The binder covers a mostly helical surface of a transposase: a stretch near the end of the chain that mixes small and hydrophobic side chains with arginines, the basic tail after it, and a neighbouring patch from earlier in the sequence.

Target sequence: MPTATQDGLPGLHLPHRAGPTITDQFRAFDAGHPWVYRALEQLVAERLAAGAKRVGMKALFEALRWRHPHGVKGLNNNYTALYARRLIAEHSQWACAIETRRRRSP

The starting design is an 87-residue minibinder: QSLAISEARFTAAFSRFKERNPALFEAWEESEPFIEDEIDDEAMPDEGLRALNLITRAGGAESDDERNRLKRRALEIIERLLAAQAQ

Here is the predicted structure of the unmutated complex.
Amino acid sequence: MPTATQDGLPGLHLPHRAGPTITDQFRAFDAGHPWVYRALEQLVAERLAAGAKRVGMKALFEALRWRHPHGVKGLNNNYTALYARRLIAEHSQWACAIETRRRRSP
Amino acid sequence: QSLAISEARFTAAFSRFKERNPALFEAWEESEPFIEDEIDDEAMPDEGLRALNLITRAGGAESDDERNRLKRRALEIIERLLAAQAQ
């Protein structure tokens, strides 16, 4: 619901007026799918317990889509960074383990 | 020359930083993480938030060298702020 009101200050224009950001879209998606974050937590913990050194967020998103093809409609790959930072903010021991992009070996 | 940093050192510093700065981490989670065309890290008003955003950028880096560079910059800031937070 785009009902942001700018009605209090005549002649004052905020420096940035854009439509919903990725963060706004993410908040809406997360509010409608609170189970997704919990599933990501479980998947990260399982892969690290199985010996993985790194866990890729895009691989986790694909795993969720395979498990719940009708339940994750609207899961946008742009949310990988937002979920990743929430995971490491809540699980600081994972700070070096979570990646949002597959990288080339040197 | 490898630019790798010790993951144990990074994780320990990050954990201490979170412990001492919980409000900063809440602000980080609410901030916009995609800083396309980031031009000047010094334009950010909060050094702690800048360090955490460097970690976000490192997670999406295209190479190990770039990821390590971004993590090293973040670690340098975090360790300096932790030292300054002696009280």

Its first two helices lie against target residues 85 to 96, the loop after helix 2 reaches target Thr21 to Thr23, and the region linking helices 3 and 4 meets the tail. All structures and binding effects here come from computation, so take them as informed guesses rather than measurements.

## Round 1: Glu7Leu

The predicted verdict on Glu7Leu is a large loss. Glu7, in binder helix 1, rests against target Cys96, and with leucine there is no reliable placement of the binder. Leucine might seem a natural partner for cysteine, but target Arg54 is nearby and may favor an acid. The starting design stays.

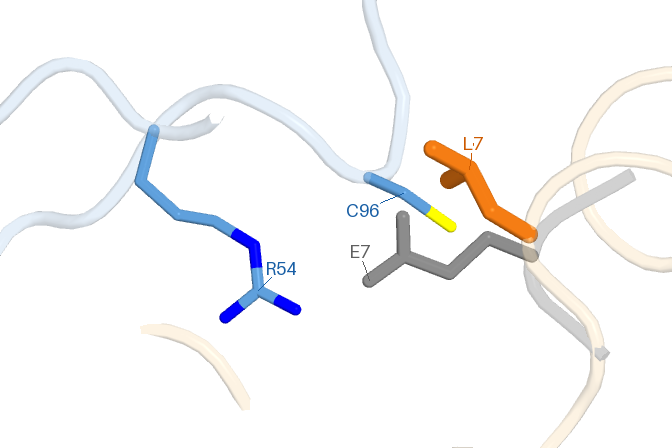
Glu7Leu overlaid on the earlier pose near target Arg54 and Cys96, with the old side chain gray, the new one orange and target residues blue. Only one of the repeated predictions is pictured each time, with dashes for its possible hydrogen bonds; some don't hold up in repeat predictions, and the text doesn't count them.

## Round 2: Lys18Val

Predicted affinity following Lys18Val turns out much lower. Lys18, also in helix 1, lies against target Ala89 and hydrogen bonds to its backbone. Valine is short, cannot make that bond and suits helices less well, any of which could explain why the variant finds no convincing pose.

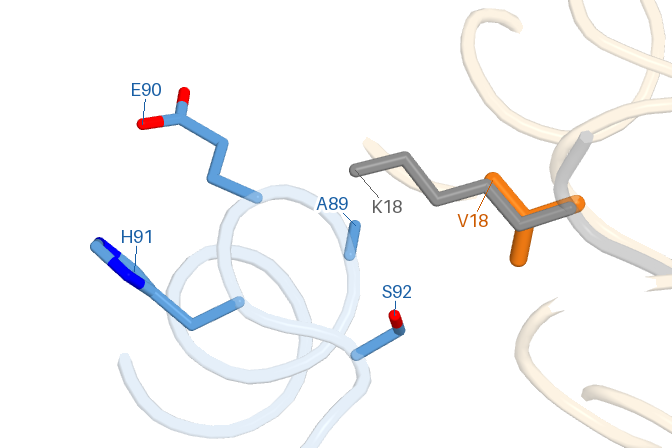
Lys18Val overlaid on the earlier pose beside target Ala89 to Ser92.

## Round 3: Phe34Leu/Glu62Asp

The modelled grip of the Phe34Leu/Glu62Asp variant loosens. Both are binder loop positions: Phe34 contacts target Ile22 and Asn78, and Glu62 leans on target Arg101. Each replacement shrinks a side chain while keeping its general character, so lost reach is a plausible cause. The new pose is uncertain, and the two effects cannot be separated.

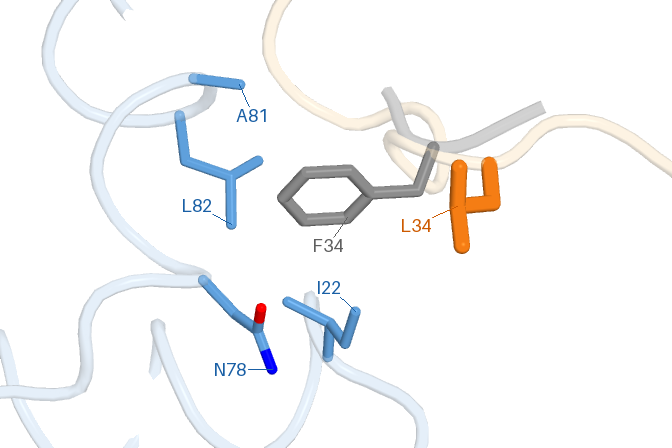
Phe34Leu near target Ile22, Asn78, Ala81 and Leu82.

## Round 4: Glu29Tyr

Consider Glu29Tyr, which lowers the expected affinity. Glu29, in binder helix 2, touches target Arg86 while its backbone hydrogen bonds to target Arg85. A rigid ring may fit among these arginines less well than a flexible polar chain, though there is no trustworthy pose to check that against.

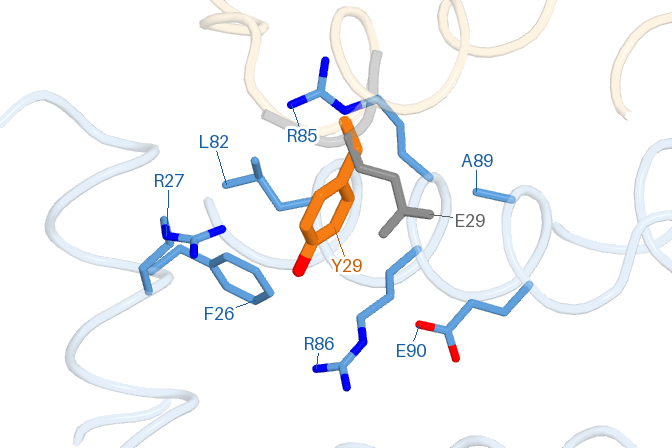
Glu29Tyr near target Arg85, Arg86, Ala89 and Glu90.

## Round 5: Ser31Ile

What Ser31Ile does to predicted binding is reduce it sharply. Ser31 sits in the loop after helix 2, where its backbone hydrogen bonds to target Arg85. The variant has no dependable pose. My inference is that bulky, branched isoleucine disfavors the loop shape that presents this backbone.

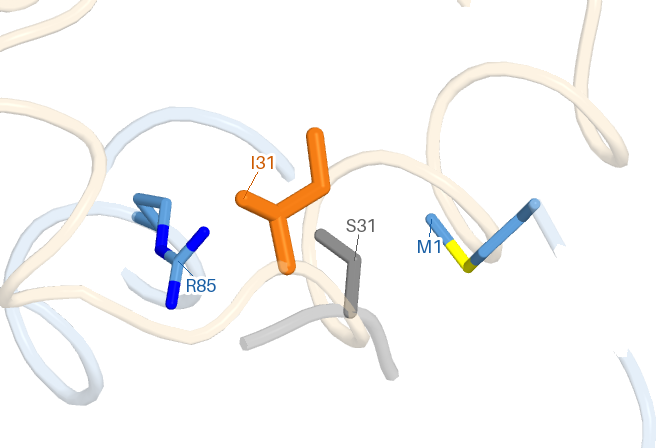
Ser31Ile with target Met1 and Arg85.

## Round 6: Glu7Leu/Glu32Trp

Glu7Leu/Glu32Trp is predicted to be a far worse binder than the best design so far. Besides changing the contact with target Cys96, it removes the loop carboxylate that hydrogen bonds to target Thr21 and Thr23. No clear pose emerges. Since Glu7Leu does badly alone, we learn little about the tryptophan.

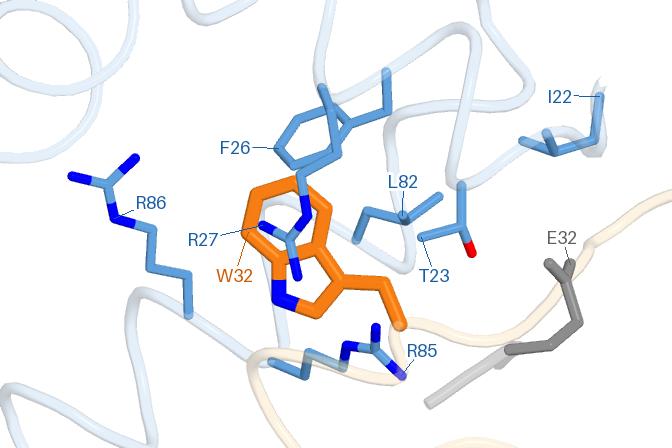
Glu32Trp overlaid on the earlier pose near target Ile22, Thr23, Phe26 and Arg85.

## Round 7: Glu7Asn

For Glu7Asn, the computed verdict is a loss. Asparagine keeps the position beside target Cys96 polar, but it is shorter, neutral and less comfortable in a helix, and the binder's placement is again uncertain. Taken with leucine, this suggests that glutamate's charge, perhaps together with its length, matters here.

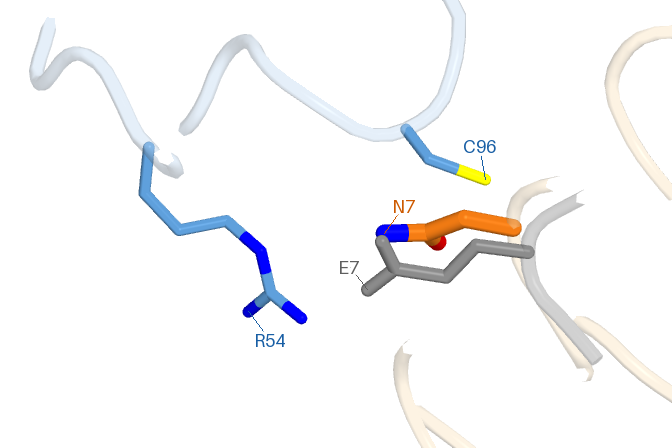
Glu7Asn overlaid on the earlier pose near target Arg54 and Cys96.

## Round 8: Asp64Gly

After Asp64Gly, computed affinity comes out far lower. Asp64, in binder helix 4, forms a salt bridge with target Arg103. Glycine removes that charge and may also fray the helix. With no reliable pose, either explanation is possible, and the starting design remains the best so far.

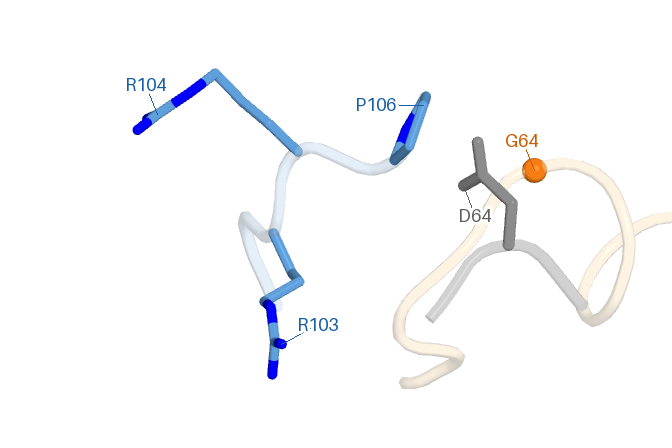
Asp64Gly near target Arg103, Arg104 and Pro106.

## Round 9: Gly59Ala

With Gly59Ala, the predicted grip tightens greatly. Position 59, in binder helix 3, makes the same backbone hydrogen bonds to target Thr100 before and after. Elsewhere, the backbone of binder Glu30 gains a bond to target Arg27, while binder Lys18 and Trp28 lose their packing against target Ala89 and Ile88, respectively.

Those contacts hardly explain so large a gain. Alanine favors helices and restricts the backbone, so it probably holds this segment ready to pair with the target. Gly59Ala is carried forward.

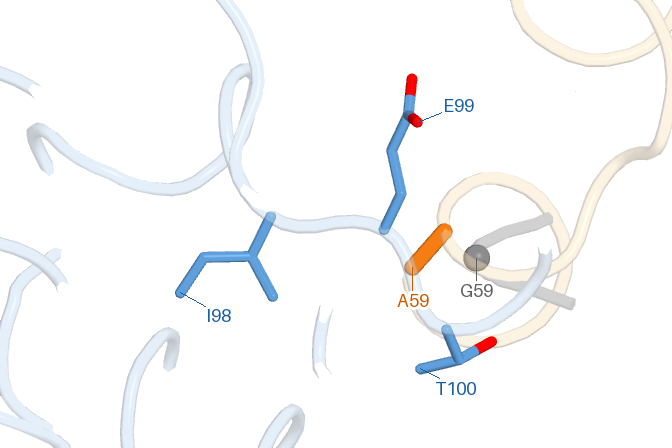
Gly59Ala beside target Ile98, Glu99 and Thr100.

## Round 10: Phe14Trp

Take Phe14Trp: relative to the best design so far, predicted affinity is greatly lowered. Phe14, in binder helix 1, sits against target Ile88, Ser92 and Ala95. The larger indole probably overfills that space, although the variant gives no firm pose in which to see a clash.

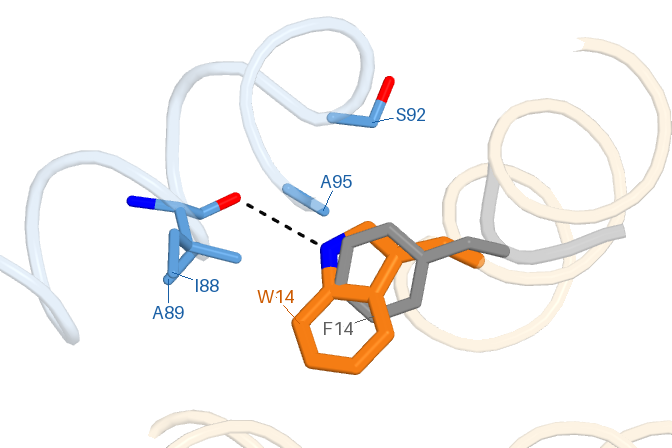
Phe14Trp near target Ile88, Ala89, Ser92 and Ala95.

## Round 11: Glu32Ser/Gly60Glu

Glu32Ser/Gly60Glu is expected to reduce binding substantially. Binder Glu32 had hydrogen bonded to target Thr23, and the backbone of binder Gly60 to target Thr100. Both new residues only graze the target, and the bond from binder Glu30 to target Arg27 disappears. Serine may be too short, or position 60 may need glycine's backbone freedom; the pair cannot tell us which.

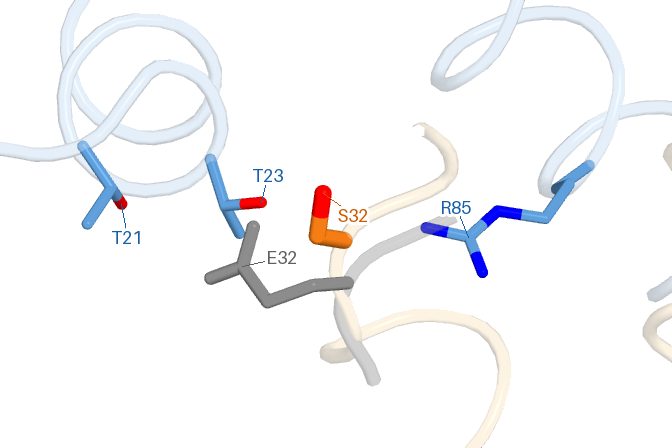
Glu32Ser near target Thr21, Thr23 and Arg85.

## Round 12: Glu29Gln

The Glu29Gln variant is modelled as a better binder than the best design so far. In that design, Glu29 touches target Ala89 and sits close to the like charge of target Glu90. Gln29 keeps the backbone bond to target Arg85, packs against target Arg85 and Arg86, and hydrogen bonds to both of their backbones. Binder Ser31 loses a bond to target Arg85.

The likely reason for the gain is that an amide removes the repulsion and can donate hydrogen bonds, while keeping the slim shape that tyrosine lacks. Glu29Gln joins Gly59Ala.

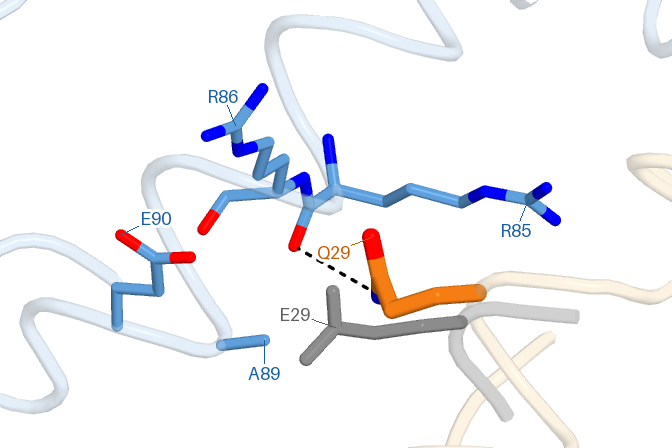
Glu29Gln among target Arg85, Arg86, Ala89 and Glu90.

## Round 13: Trp28Asp

The verdict on Trp28Asp is a heavy predicted loss. Trp28, in binder helix 2, covers target Arg85 and Ala89 and bonds to the arginine through its backbone. Aspartate trades all that for a salt bridge with target Arg85, and neighbouring Gln29 loses its hold on the same residue. Binder Glu32 gains some packing on target Thr23. An exposed ion pair seems a poor substitute for a broad aromatic surface.

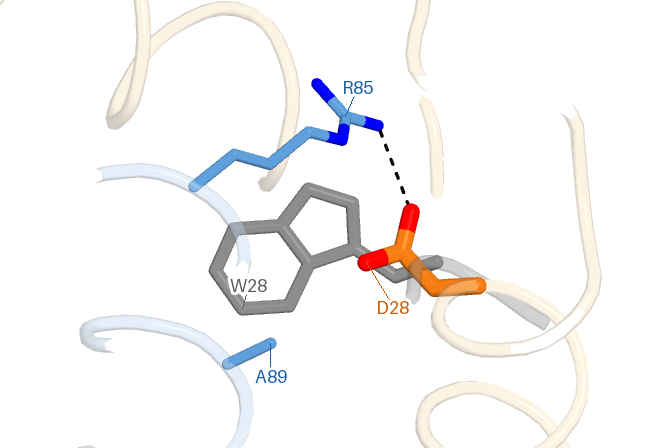
Trp28Asp near target Arg85 and Ala89, with the old binder overlaid on the new pose.

## Round 14: Lys18Ser/Ile55Thr

Predicted affinity following Lys18Ser/Ile55Thr is about unchanged. Lys18 gives up its bond to the backbone of target Ala89, and Ile55, in binder helix 3, gives up its packing on target Ile88. Both replacements make only slight contact. Binder Gln29 also loses several interactions, while binder Lys71 settles against target Cys96.

The contacts do not explain the tie. It does suggest that valine's trouble at position 18 goes beyond a missing hydrogen bond. Neither replacement is kept.

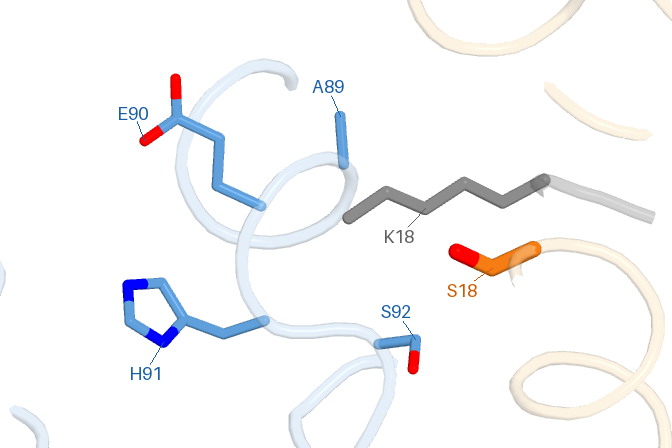
Lys18Ser beside target Ala89 to Ser92.

## Round 15: Glu62Ser/Lys71Tyr

The computed grip of Glu62Ser/Lys71Tyr neither tightens nor loosens appreciably. Binder position 62 loses its backbone pairing with target Arg104. In helix 4, where Lys71 only brushed target Cys96, tyrosine packs against it and hydrogen bonds to the backbone of target Ala95.

Among other shifts, target Arg54 swaps its salt bridge from binder Glu7 to Asp64, and binder Ser15 loses its bond to target Ser92. Gains and losses appear to cancel, and the pair is not carried forward.

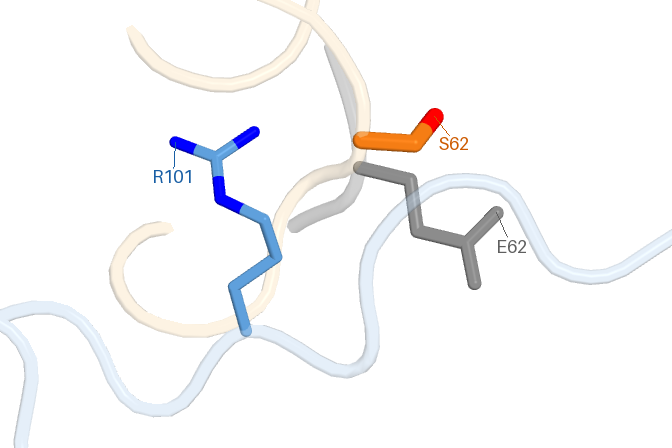
Glu62Ser near target Arg101.

## Round 16: Glu7Asp/Gln29Phe

Consider Glu7Asp/Gln29Phe, for which modelled affinity is far lower. Asp7 still touches target Cys96 but lacks the salt bridge that Glu7 makes with target Arg54 in the best design so far. Phe29 keeps its backbone bond to target Arg85 and its contact with target Arg86, but cannot make the amide's hydrogen bonds.

Binder Phe10 also leaves target Ala95, and binder Arg67 loses its salt bridge with target Glu99. Both replacements echo earlier losses at these positions, but neither can be singled out.

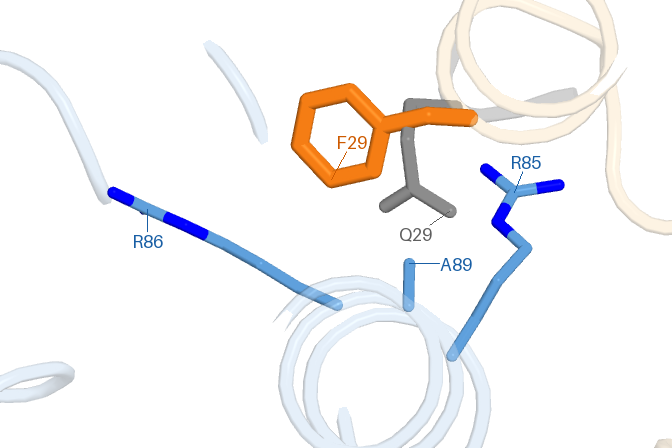
Gln29Phe near target Arg85, Arg86 and Ala89.

## Round 17: Ala59Gly

What Ala59Gly does to expected binding is weaken it greatly. The backbone pairing with target Thr100 survives, yet the pose shifts. Binder Glu32 gains contacts with target Ile22, and binder Asp64 takes over target Arg54 from Glu7, while binder Trp28 and Gln29 lose packing on target Ala89 and Arg86. This reversal supports the idea that alanine works by steadying the backbone, and Ala59 stays.

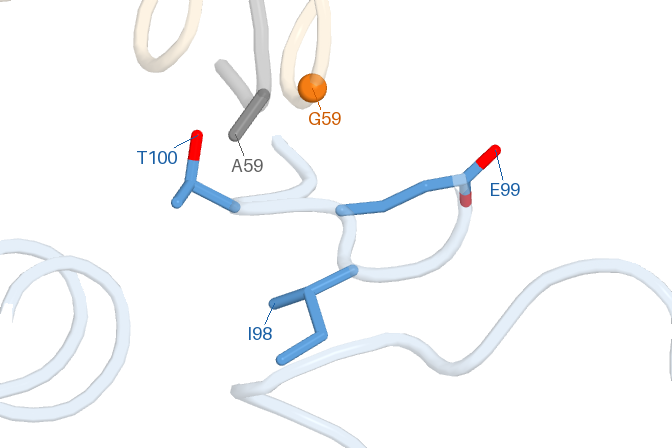
Ala59Gly beside target Ile98, Glu99 and Thr100.

## Round 18: Pro33Lys

Against this target, Pro33Lys is computed to be a worse binder than the best design so far. Pro33, in the loop after helix 2, rests on target Leu82, whereas lysine makes no lasting contact. Binder Ile35 takes over that packing, but Gln29 loses its bonds to the target backbone and binder Glu32 ends up near the like charge of target Asp24. Proline probably shapes the loop as well as supplying a nonpolar contact.

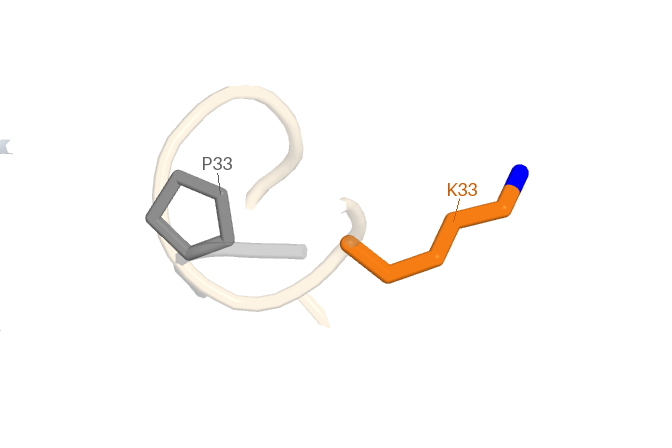
Pro33Lys with the old binder overlaid on the new pose and no target residue close enough to draw.

## Round 19: Thr11Val/Phe14Leu

The predicted verdict on Thr11Val/Phe14Leu is a gain. In binder helix 1, Val11 packs against target Gln93 as threonine did. Leu14 touches only target Ser92, where phenylalanine also reached Ile88 and Ala95. Binder Glu7, Ser15 and Glu30 lose polar bonds to target Arg54, Ser92 and Arg27, respectively.

The contacts do not account for the improvement. A smaller residue 14 may let the helix seat more comfortably, which would fit the tryptophan result, but valine could equally be responsible. Both are kept.

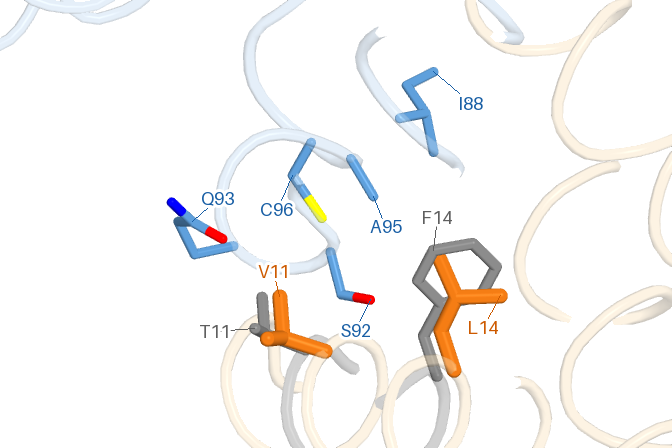
Thr11Val/Phe14Leu near target Ile88, Ser92, Gln93, Ala95 and Cys96.

## The final design

The best design overall carries Thr11Val/Phe14Leu/Glu29Gln/Gly59Ala. It is predicted to bind far better than the start, with a confidently modelled interface.

Final sequence: QSLAISEARFVAALSRFKERNPALFEAWQESEPFIEDEIDDEAMPDEGLRALNLITRAAGAESDDERNRLKRRALEIIERLLAAQAQ

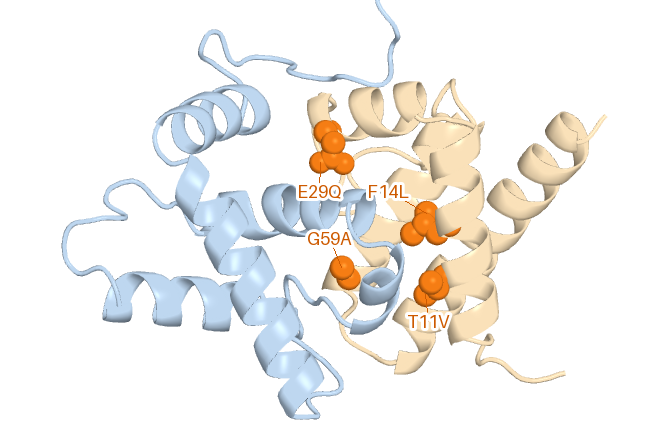
The whole final complex, with the target pale blue, the binder pale orange and the side chains that differ from the start as orange spheres.

## What this target wants

The predictions favor a binder that wraps target Arg85 and its neighbours. That means a broad aromatic at binder position 28, covering target Arg85, Ile88 and Ala89, and a slim neutral amide at 29 to bond to the target backbone. In the following loop, they favor keeping small Ser31, Glu32 for target Thr21 and Thr23, and Pro33 on target Leu82. At the tail, they strongly favor alanine over glycine at binder position 59, where the backbone pairs with target Thr100.

Along binder helix 1, the preferred set is glutamate at 7, Phe10 against target Ala95 and Cys96, and the modest hydrophobic pair Val11 and Leu14, tested only together. Binder positions 18, 55, 62 and 71 tolerate some paired changes without predicted benefit.

The predictions argue against tryptophan at binder position 14, aromatics at 29, valine at 18, isoleucine at 31, glycine at 64, and leucine or asparagine at 7. Although the target is rich in arginine, they also disfavor giving up the aromatic packing at position 28 for a salt bridge.